Substitutions in an antibody Fv directed at a heme-binding protein

The target is a heme-binding protein from Pseudomonadota: MTKNSYTSHSITHQAAARLIAEATAASERVGFEPVIAIVDAAGNLKAFERSDKSSYLAVNIAIDKAYTAASFGLTTAQWVDLLEDRGASNLRYVPRVMAAAGGFPIMEDGAIIGGLGISGGSWSQDQEAGEAALQAFGQ

The starting Fv, numbered sequentially along its heavy (H:) and light (L:) chains, with target residues left unprefixed, is: VH: QVQLVQSGAEVKKPGASVKVSCKASGYTFSVFLLHWVRQAPGQGLEWMGWILGYFGFTNYAQKVQGRVTMTADTSTSTAYMDLRSLRSDDTAVYYCARLLYLVDLDVWGQGTTVTVSS VL: DIVMTQTPLSLSVTPGQPASISCKSSQSLLRSGVYTYLYWYLQKPGQPPQLLIYEVSKRASGVPDRFSGSGSGTDFTLKISRVEAEDVGIYYCMQYLRSRITFGQGTKVEIK

Predicted structure:
């Protein structure tokens, strides 16, 4: 019999809080004032932290980096590479696609359970902080 | 368990085409890059390209550009690599591999031997 | 595309002795000051390649600690501190900068 539903897994509140803490610590070590967003497996905002000195434009950038990264098994840095391909270049016009380094899929057991987005630094600072955070998170 | 299972060996004549299949299981096939890599007898690994199955977007290595078509059937979680105008130097084992963004090509298919001979 | 050059192309090693393989890229593999997109694979006879080292120096799951990677920028080294019989095969360095892959020529490691 065909079922009308399927099982999926999404990041827990406790895990999201832990990853926010790791990303905050990593941003501090890198030396910038972050905005950090975590979305669940469905792309909905799960956890968020904004430093006081961050630009308000960085808020939606962090959220959309998390969203973009959670939709496919690609970092938003890899999305930059993808969009350089002629066949894929029009994806930049899809609402909320944020092809800028600092967005990462959150993975467990080969599945995407959410996304992490970091903004507020330079392209390389956002990337560095997110990589360090995910390494400390145990990914 | 993540698996990539490929179609069986092929023997072809020069000028023919070959289509190798790669069936994925254990993960959401369509949202990860799937790469194709080949290895001629006694030679090193040569990257051929990738496909992102959800959109059907591809990126091909320069050497095979114009002769290769990579496709995906998301309903069966199966990728295909079609290589046309075969030459004897296309004789190789052809692998599919999934890319996992921080670890790289973590799961490989068992390989498909393609022999091109007259 | 980025050219990856391995040396030596063949290496014959007495069991228990160290081995060292060099890989040089035609351009820096460092992206954003953090990621260095350099990987090492081992292909044992009759098998598909298997990941050995990722991001220059990080061992993949189940890889013994006698394998170590090092390097930066364009120059990278894989070391095996004590070569064992199961280490026989062809070692490849690989880069994945800008979503396009190239491999080194491979280094065949044999036991003498």
């Amino acid at each position: 019999m065909t079922k009308n539903s399927y099982t999926s897994h999404s990041i827990t509140h406790q895990a999201a809080a832990r990853l926010i803490a790791e990303a905050t610590a990593a941003s501090e070590r890198v030396g910038f004032e972050p905005v950090i967003a975590i979305v669940d497996a469905a792309g909905n905002l799960k956890a968020f932290e904004r430093s006081d000195k961050s630009s308000y434009l960085a808020v939606n950038i962090a959220i959309d980096k998390a969203y973009t990264a959670a939709s496919f098994g690609l970092t938003t840095a890899q999305w930059v590479d993808l969009l350089e391909d002629r066949g894929a270049s029009n994806l930049r016009y899809v609402p909320r696609v944020m092809a800028a380094a600092g967005g990462f899929p959150i993975m467990e057991d080969g599945a995407i359970i959410g996304g992490l987005g970091i903004s507020g630094g330079s392209w390389s600072q956002d990337q560095e902080a997110g990589e360090a955070a995910l390494q400390a998170f145990g990914q | 368990q993540v698996q990539l299972v490929q179609s069986g060996a092929e023997v072809k004549k020069p000028g023919a085409s070959v289509k190798v299949s790669c069936k994925a299981s254990g993960y959401t096939f369509s949202v990860f890059l799937l790469h194709w890599v080949r290895q001629a007898p006694g030679q090193g690994l040569e990257w051929m390209g990738w496909i992102l199955g959800y959109f059907g977007f591809t990126n091909y290595a320069q050497k095979v550009q114009g002769r290769v078509t990579m496709t995906a059937d998301t309903s069966t979680s199966t990728a295909y690599m079609d290589l046309r105008s075969l030459r004897s130097d296309d004789t190789a084992v052809y692998y599919c591999a999934r890319l996992l963004y921080l670890v790289d090509l973590d799961v490989w298919g068992q390989g498909t031997t393609v022999t091109v001979s007259s | 595309d980025i050219v990856m050059t391995q040396t030596p192309l063949s290496l014959s090693v007495t069991p228990g002795q160290p081995a060292s393989i060099s890989c040089k890229s035609s351009q820096s593999l460092l992206r954003s000051g953090v990621y260095t997109y350099l990987y090492w694979y081992l292909q044992k006879p009759g098998q598909p390649p298997q990941l050995l080292i990722y991001e220059v120096s990080k061992r993949a799951s189940g890889v013994p600690d006698r394998f170590s990677g090092s390097g930066s920028g364009t120059d990278f080294t894989l070391k095996i501190s004590r070569v064992e019989a199961e280490d026989v095969g062809i070692y490849y360095c690989m880069q994945y900068l800008r979503s396009r892959i190239t491999f080194g020529q491979g280094t065949k490691v044999e036991i003498k």

Every structure and binding outcome here is computed rather than measured.

The first mutant is L:K58Y + L:R98G. In the starting design, the initial reference, L:K58 forms a salt bridge with E131 and L:R98 grazes D81. In silico, the pair should lower affinity. No reliable pose emerges, so contacts cannot show which substitution is responsible.

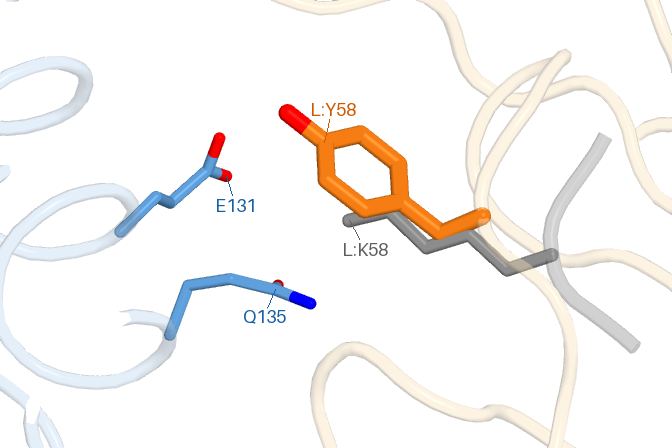
L:K58Y beside E131 and Q135, with the old side chain gray, the new one orange and target residues blue. Only one of the repeated predictions is pictured each time, with dashes for its possible hydrogen bonds; the discussion ignores those that don't recur across predictions.

H:Y54W + H:R98E alters a CDR-H2 tyrosine resting on F72 and a CDR-H3 arginine skimming G110. Carrying both, the binder is predicted to attach far less firmly. Its placement is uncertain; tryptophan may crowd F72, or the charge reversal may disturb the base of CDR-H3.

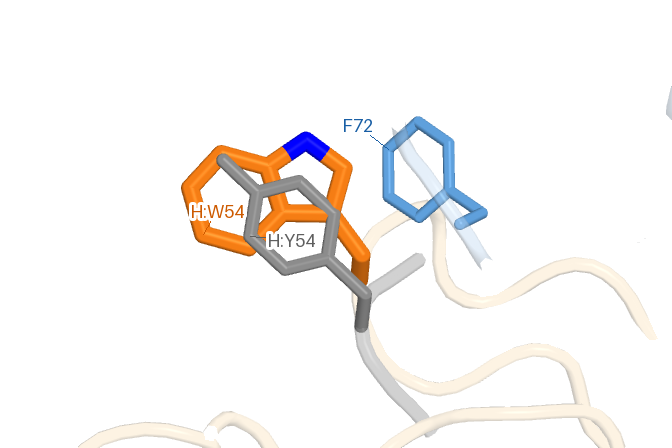
H:Y54W beside F72.

In H:F57L + L:Y35T, the original CDR-H2 phenylalanine lies against G87, A88 and L91, and the CDR-L1 tyrosine against E131. This combination improves predicted affinity and becomes the reference. H:L57 meets L82, G87 and A88, while L:T35 hydrogen-bonds to E131. Leucine may fit this nonpolar surface better, and a short hydroxyl side chain suits a carboxylate; either could explain the gain.

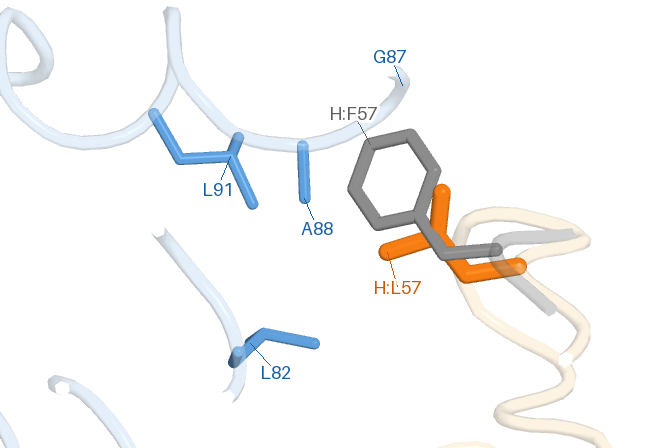
H:F57L among L82, G87, A88 and L91.

H:L52F + H:L57F enlarges H:L52, which touches F72 and L82, and restores the ring at H:L57, beside L82, G87 and A88. By computation, affinity should fall. H:F52 contacts F72 and L74, and H:F57 contacts L82, A88 and L91. Packing persists, so the two rings perhaps fit less comfortably than leucines.

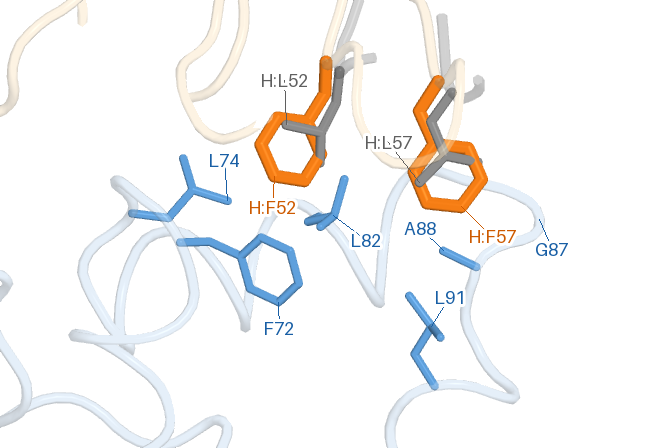
H:L52F + H:L57F with F72, L74, L82, G87, A88 and L91.

H:F55R + H:R98S replaces the CDR-H2 ring lying on F72 and L91, together with the arginine near G110. The mutant is expected to hold the target far more loosely. No dependable pose results, plausibly because a charge now faces a hydrophobic patch, although losing H:R98 may also matter.

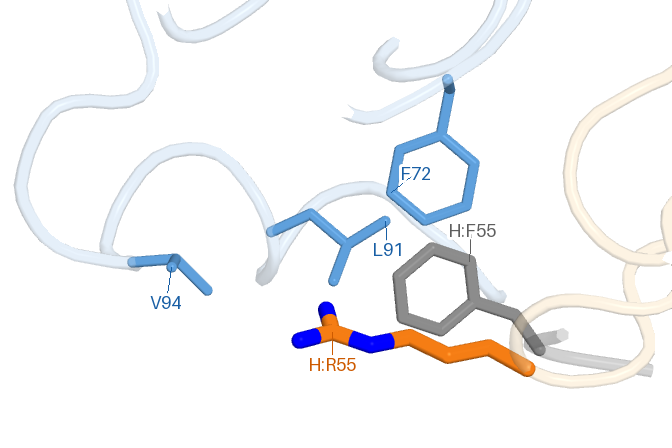
H:F55R overlaid on the earlier pose, with F72, L91 and V94.

H:F55N + H:L100I + H:L102V changes the same ring and two CDR-H3 leucines, the first brushing M107 and the second L134 and Q139. These substitutions greatly weaken modelled affinity. The complex is unresolved, but polar asparagine seems a likelier cause than the two conservative exchanges.

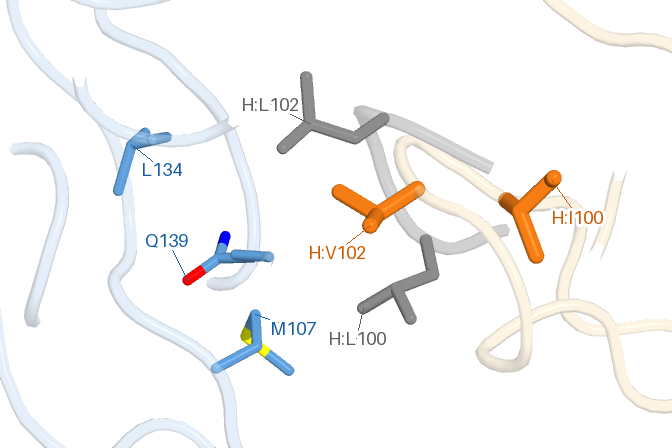
H:L100I + H:L102V overlaid on the earlier pose, with M107, L134 and Q139.

H:L33G + H:Y101G removes a CDR-H1 side chain that meets L74 and a CDR-H3 ring that covers T75 and F104. In silico, affinity should drop sharply. No clear binding mode remains; glycine presumably both sacrifices packing and loosens the loops.

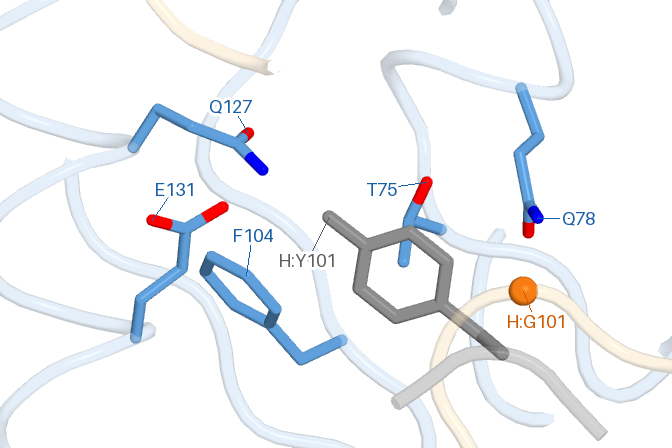
H:Y101G with T75, Q78, F104, Q127 and E131.

L:V34T + L:R98K concerns a CDR-L1 valine against S124 and E128 and the CDR-L3 arginine at the edge of D81. With both, the binder is predicted to attach about as firmly, and the reference is retained. L:T34 keeps the E128 contact and L:K98 still grazes D81, consistent with conserved shape and charge, respectively.

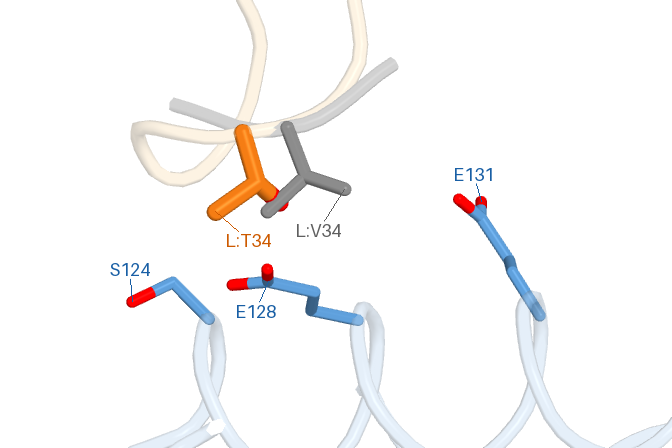
L:V34T with S124, E128 and E131.

In H:F32M + H:L102K + L:Y96M, the original CDR-H1 phenylalanine sits on G73, M107 and I112, while H:L102 skims L134 and Q139, and L:Y96 skims Q78. The set weakens computed affinity. H:M32 retains M107 and I112 but loses G73, H:K102 just reaches E131, and L:M96 makes no lasting contact. H:L52 also leaves L82. Flexible methionine may fill the ring's site incompletely.

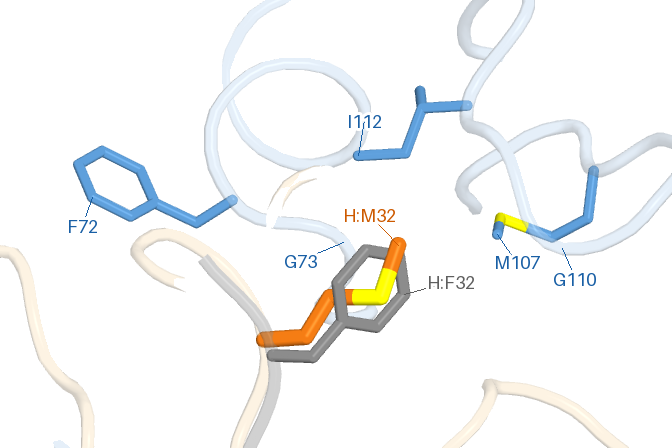
H:F32M with F72, G73, M107, G110 and I112.

H:R98Y + L:Y96W alters residues in marginal contact with G110 and Q78, respectively. According to the calculation, affinity should be much lower. There is no trustworthy pose, and such light contacts do not explain the loss; the new rings might distort the CDR3 loops.

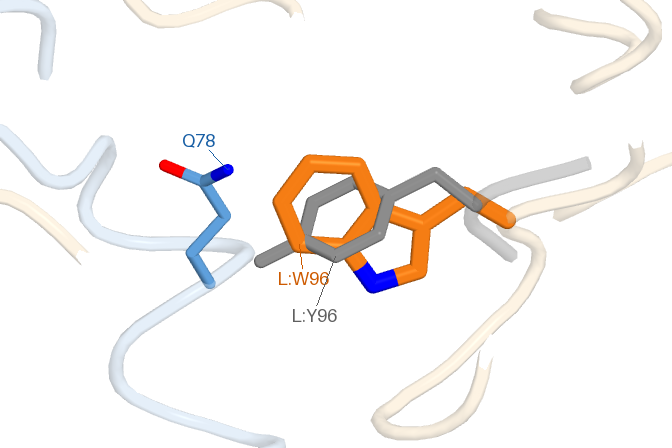
L:Y96W beside Q78.

H:Y27N + L:T35R replaces a CDR-H1 tyrosine bordering G110 and the threonine hydrogen-bonded to E131. So modified, the binder is expected to attach much less firmly. It cannot be placed reliably. Arginine may be too long for this site despite its complementary charge, or H:Y27 may support its own loop.

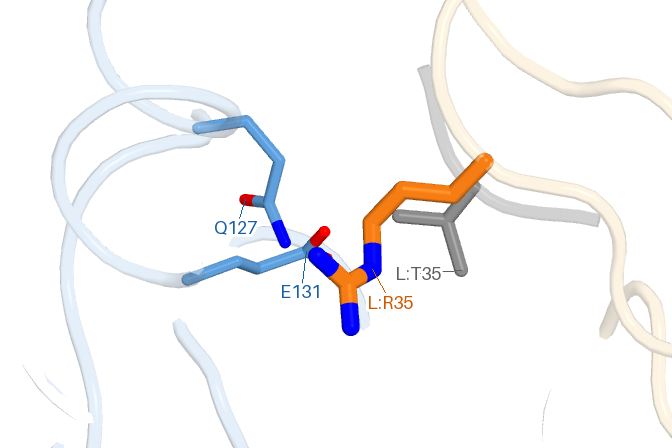
L:T35R overlaid on the earlier pose, with Q127 and E131.

H:L33F + H:F55G enlarges the leucine on L74 and removes the ring on F72 and L91. The pair severely weakens predicted affinity. No convincing pose is found. All three replacements of H:F55 accompany large losses, suggesting that its ring matters, though none is tested alone.

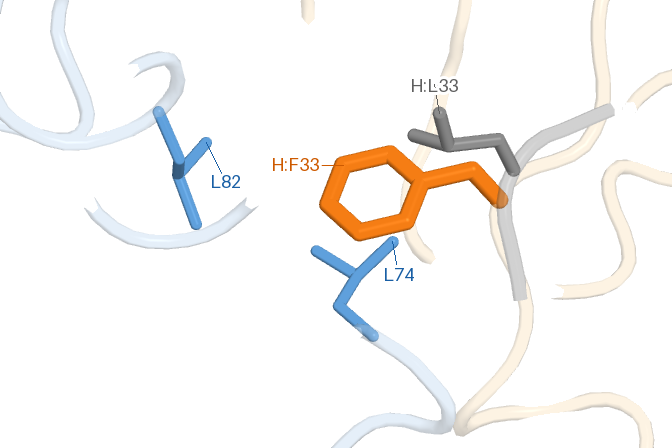
H:L33F with L74 and L82.

H:F32L + L:T35Y exchanges the ring on G73, M107 and I112 and reverts the threonine bonded to E131. In silico, this should reduce affinity greatly. The binding mode is undefined. Since the starting design accommodates L:Y35, loss of the H:F32 ring probably contributes.

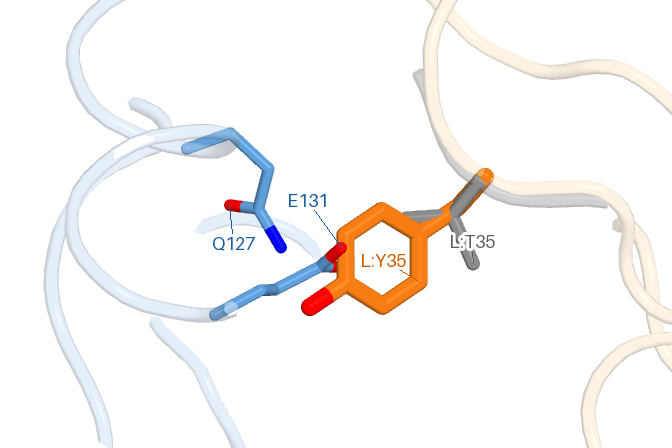
L:T35Y overlaid on the earlier pose, with Q127 and E131.

H:L102P + L:V34T + L:I101V changes the leucine brushing L134 and Q139, the valine on S124 and E128, and a CDR-L3 isoleucine without stable target contact. Carrying these, the binder is predicted to attach more firmly, and it becomes the reference. L:T34 touches E128 and hydrogen-bonds to E131, while H:P102 and L:V101 have no persistent partners. The acidic L:E55 no longer lies close to E131, perhaps easing repulsion. Because L:V34T made little difference alongside L:R98K, the other substitutions may help indirectly, for example through proline stiffening CDR-H3.

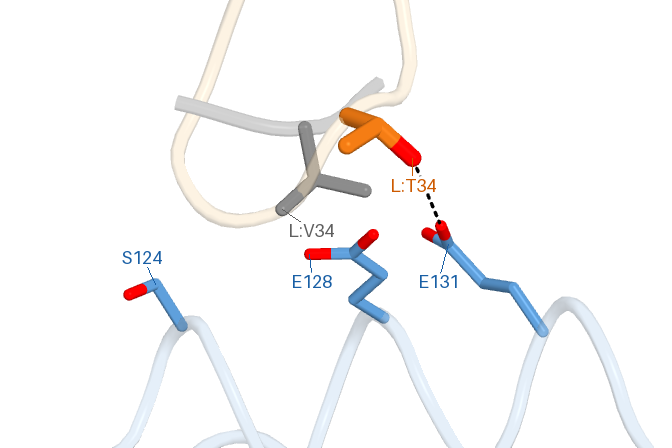
L:V34T with S124, E128 and E131.

L:S32V + L:S99L replaces a CDR-L1 serine touching S124 and a CDR-L3 serine that currently lacks a steady partner. The pair improves modelled affinity and is carried forward. L:V32 leaves the target, whereas L:L99 settles against Q78, D81 and L82. The pose shifts: H:V2 gains G110 and H:L57 gains G87, but H:L57 loses L82, H:Y101 loses T75 and F104, and L:E55 again approaches E131. The new leucine's packing along the helix may outweigh these costs.

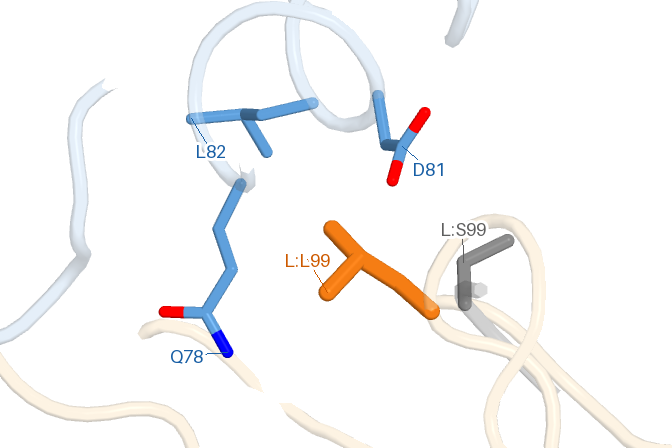
L:S99L with Q78, D81 and L82.

In L:R31D + L:R98K, the first arginine forms salt bridges from CDR-L1 to D81 and E84, and the second now lies on D81 and pairs with E84. By computation, affinity should be essentially unaltered, so the reference stays. L:D31 sits near the like-charged E131, and L:K98 only grazes D81. In a shifted pose, H:W50 replaces H:L52 on L82, H:N59 hydrogen-bonds to D85, H:Y101 regains T75, and L:E55 moves away from E131, which together may offset the lost bridges.

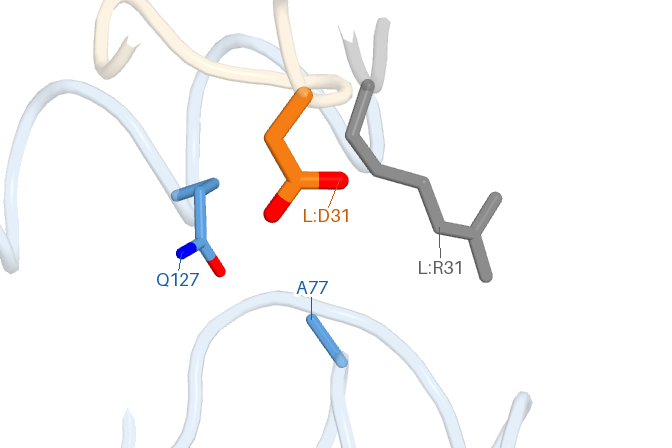
L:R31D with A77 and Q127, the old binder overlaid on the new pose.

L:R31D + L:K58N + L:R98K repeats those substitutions and also replaces the CDR-L2 lysine paired with E131. This binder is expected to attach about as firmly as the reference, which is kept. L:N58 has no stable contact, the pose rearranges much as before, and H:V2 loses G110. Comparison with the preceding mutant suggests that the L:K58 salt bridge is dispensable in this background.

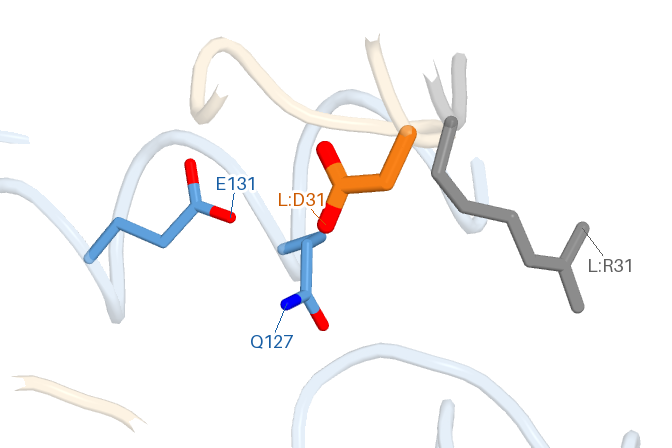
L:R31D with Q127 and E131, the old binder overlaid on the new pose.

The best design therefore carries H:F57L + H:L102P + L:S32V + L:V34T + L:Y35T + L:S99L + L:I101V. Its interface is confidently modelled, and its predicted binding is far better than that of the starting Fv.

Its sequence is: VH: QVQLVQSGAEVKKPGASVKVSCKASGYTFSVFLLHWVRQAPGQGLEWMGWILGYFGLTNYAQKVQGRVTMTADTSTSTAYMDLRSLRSDDTAVYYCARLLYPVDLDVWGQGTTVTVSS VL: DIVMTQTPLSLSVTPGQPASISCKSSQSLLRVGTTTYLYWYLQKPGQPPQLLIYEVSKRASGVPDRFSGSGSGTDFTLKISRVEAEDVGIYYCMQYLRLRVTFGQGTKVEIK

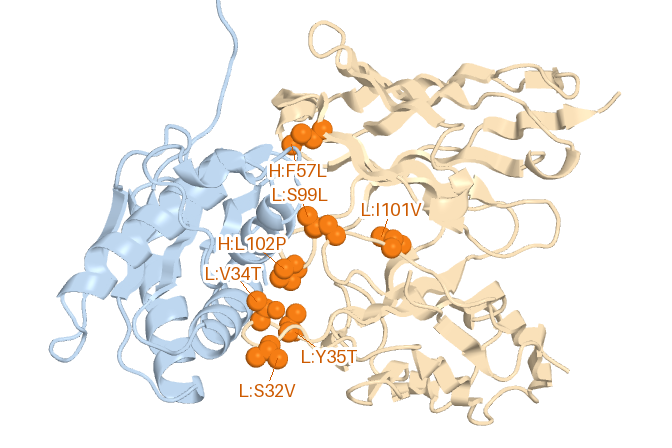
The final complex, with the target pale blue, the binder pale orange and side chains that differ from the start as orange spheres.

For this target, the predictions favor a hydrophobic heavy-chain surface: aromatic rings at H:F32 against G73, M107 and I112, at H:Y54 against F72, and at H:F55 against F72 and L91, with a backbone hydrogen bond from H:V31 to G73. Leucines suit H:33, H:52, H:57 and L:99, which cover L74, L82 and the G87–A88 loop. In CDR-H3, the favored design keeps H:R98 hydrogen-bonded to the G110 backbone, H:L100 and H:V103 on M107, and proline at H:102. Near E131, small hydroxyl side chains at L:34 and L:35 accompany gains, although their hydrogen bonds do not persist in the final pose, while the light-chain salt bridges appear replaceable.

The predictions disfavor polar residues or glycine in place of the hydrophobic contacts, loss of the H:F32 ring, replacement of H:R98, and larger side chains at H:33, H:52, H:54, H:57 or L:35. Because every mutant combines substitutions, these preferences for individual positions remain inferences.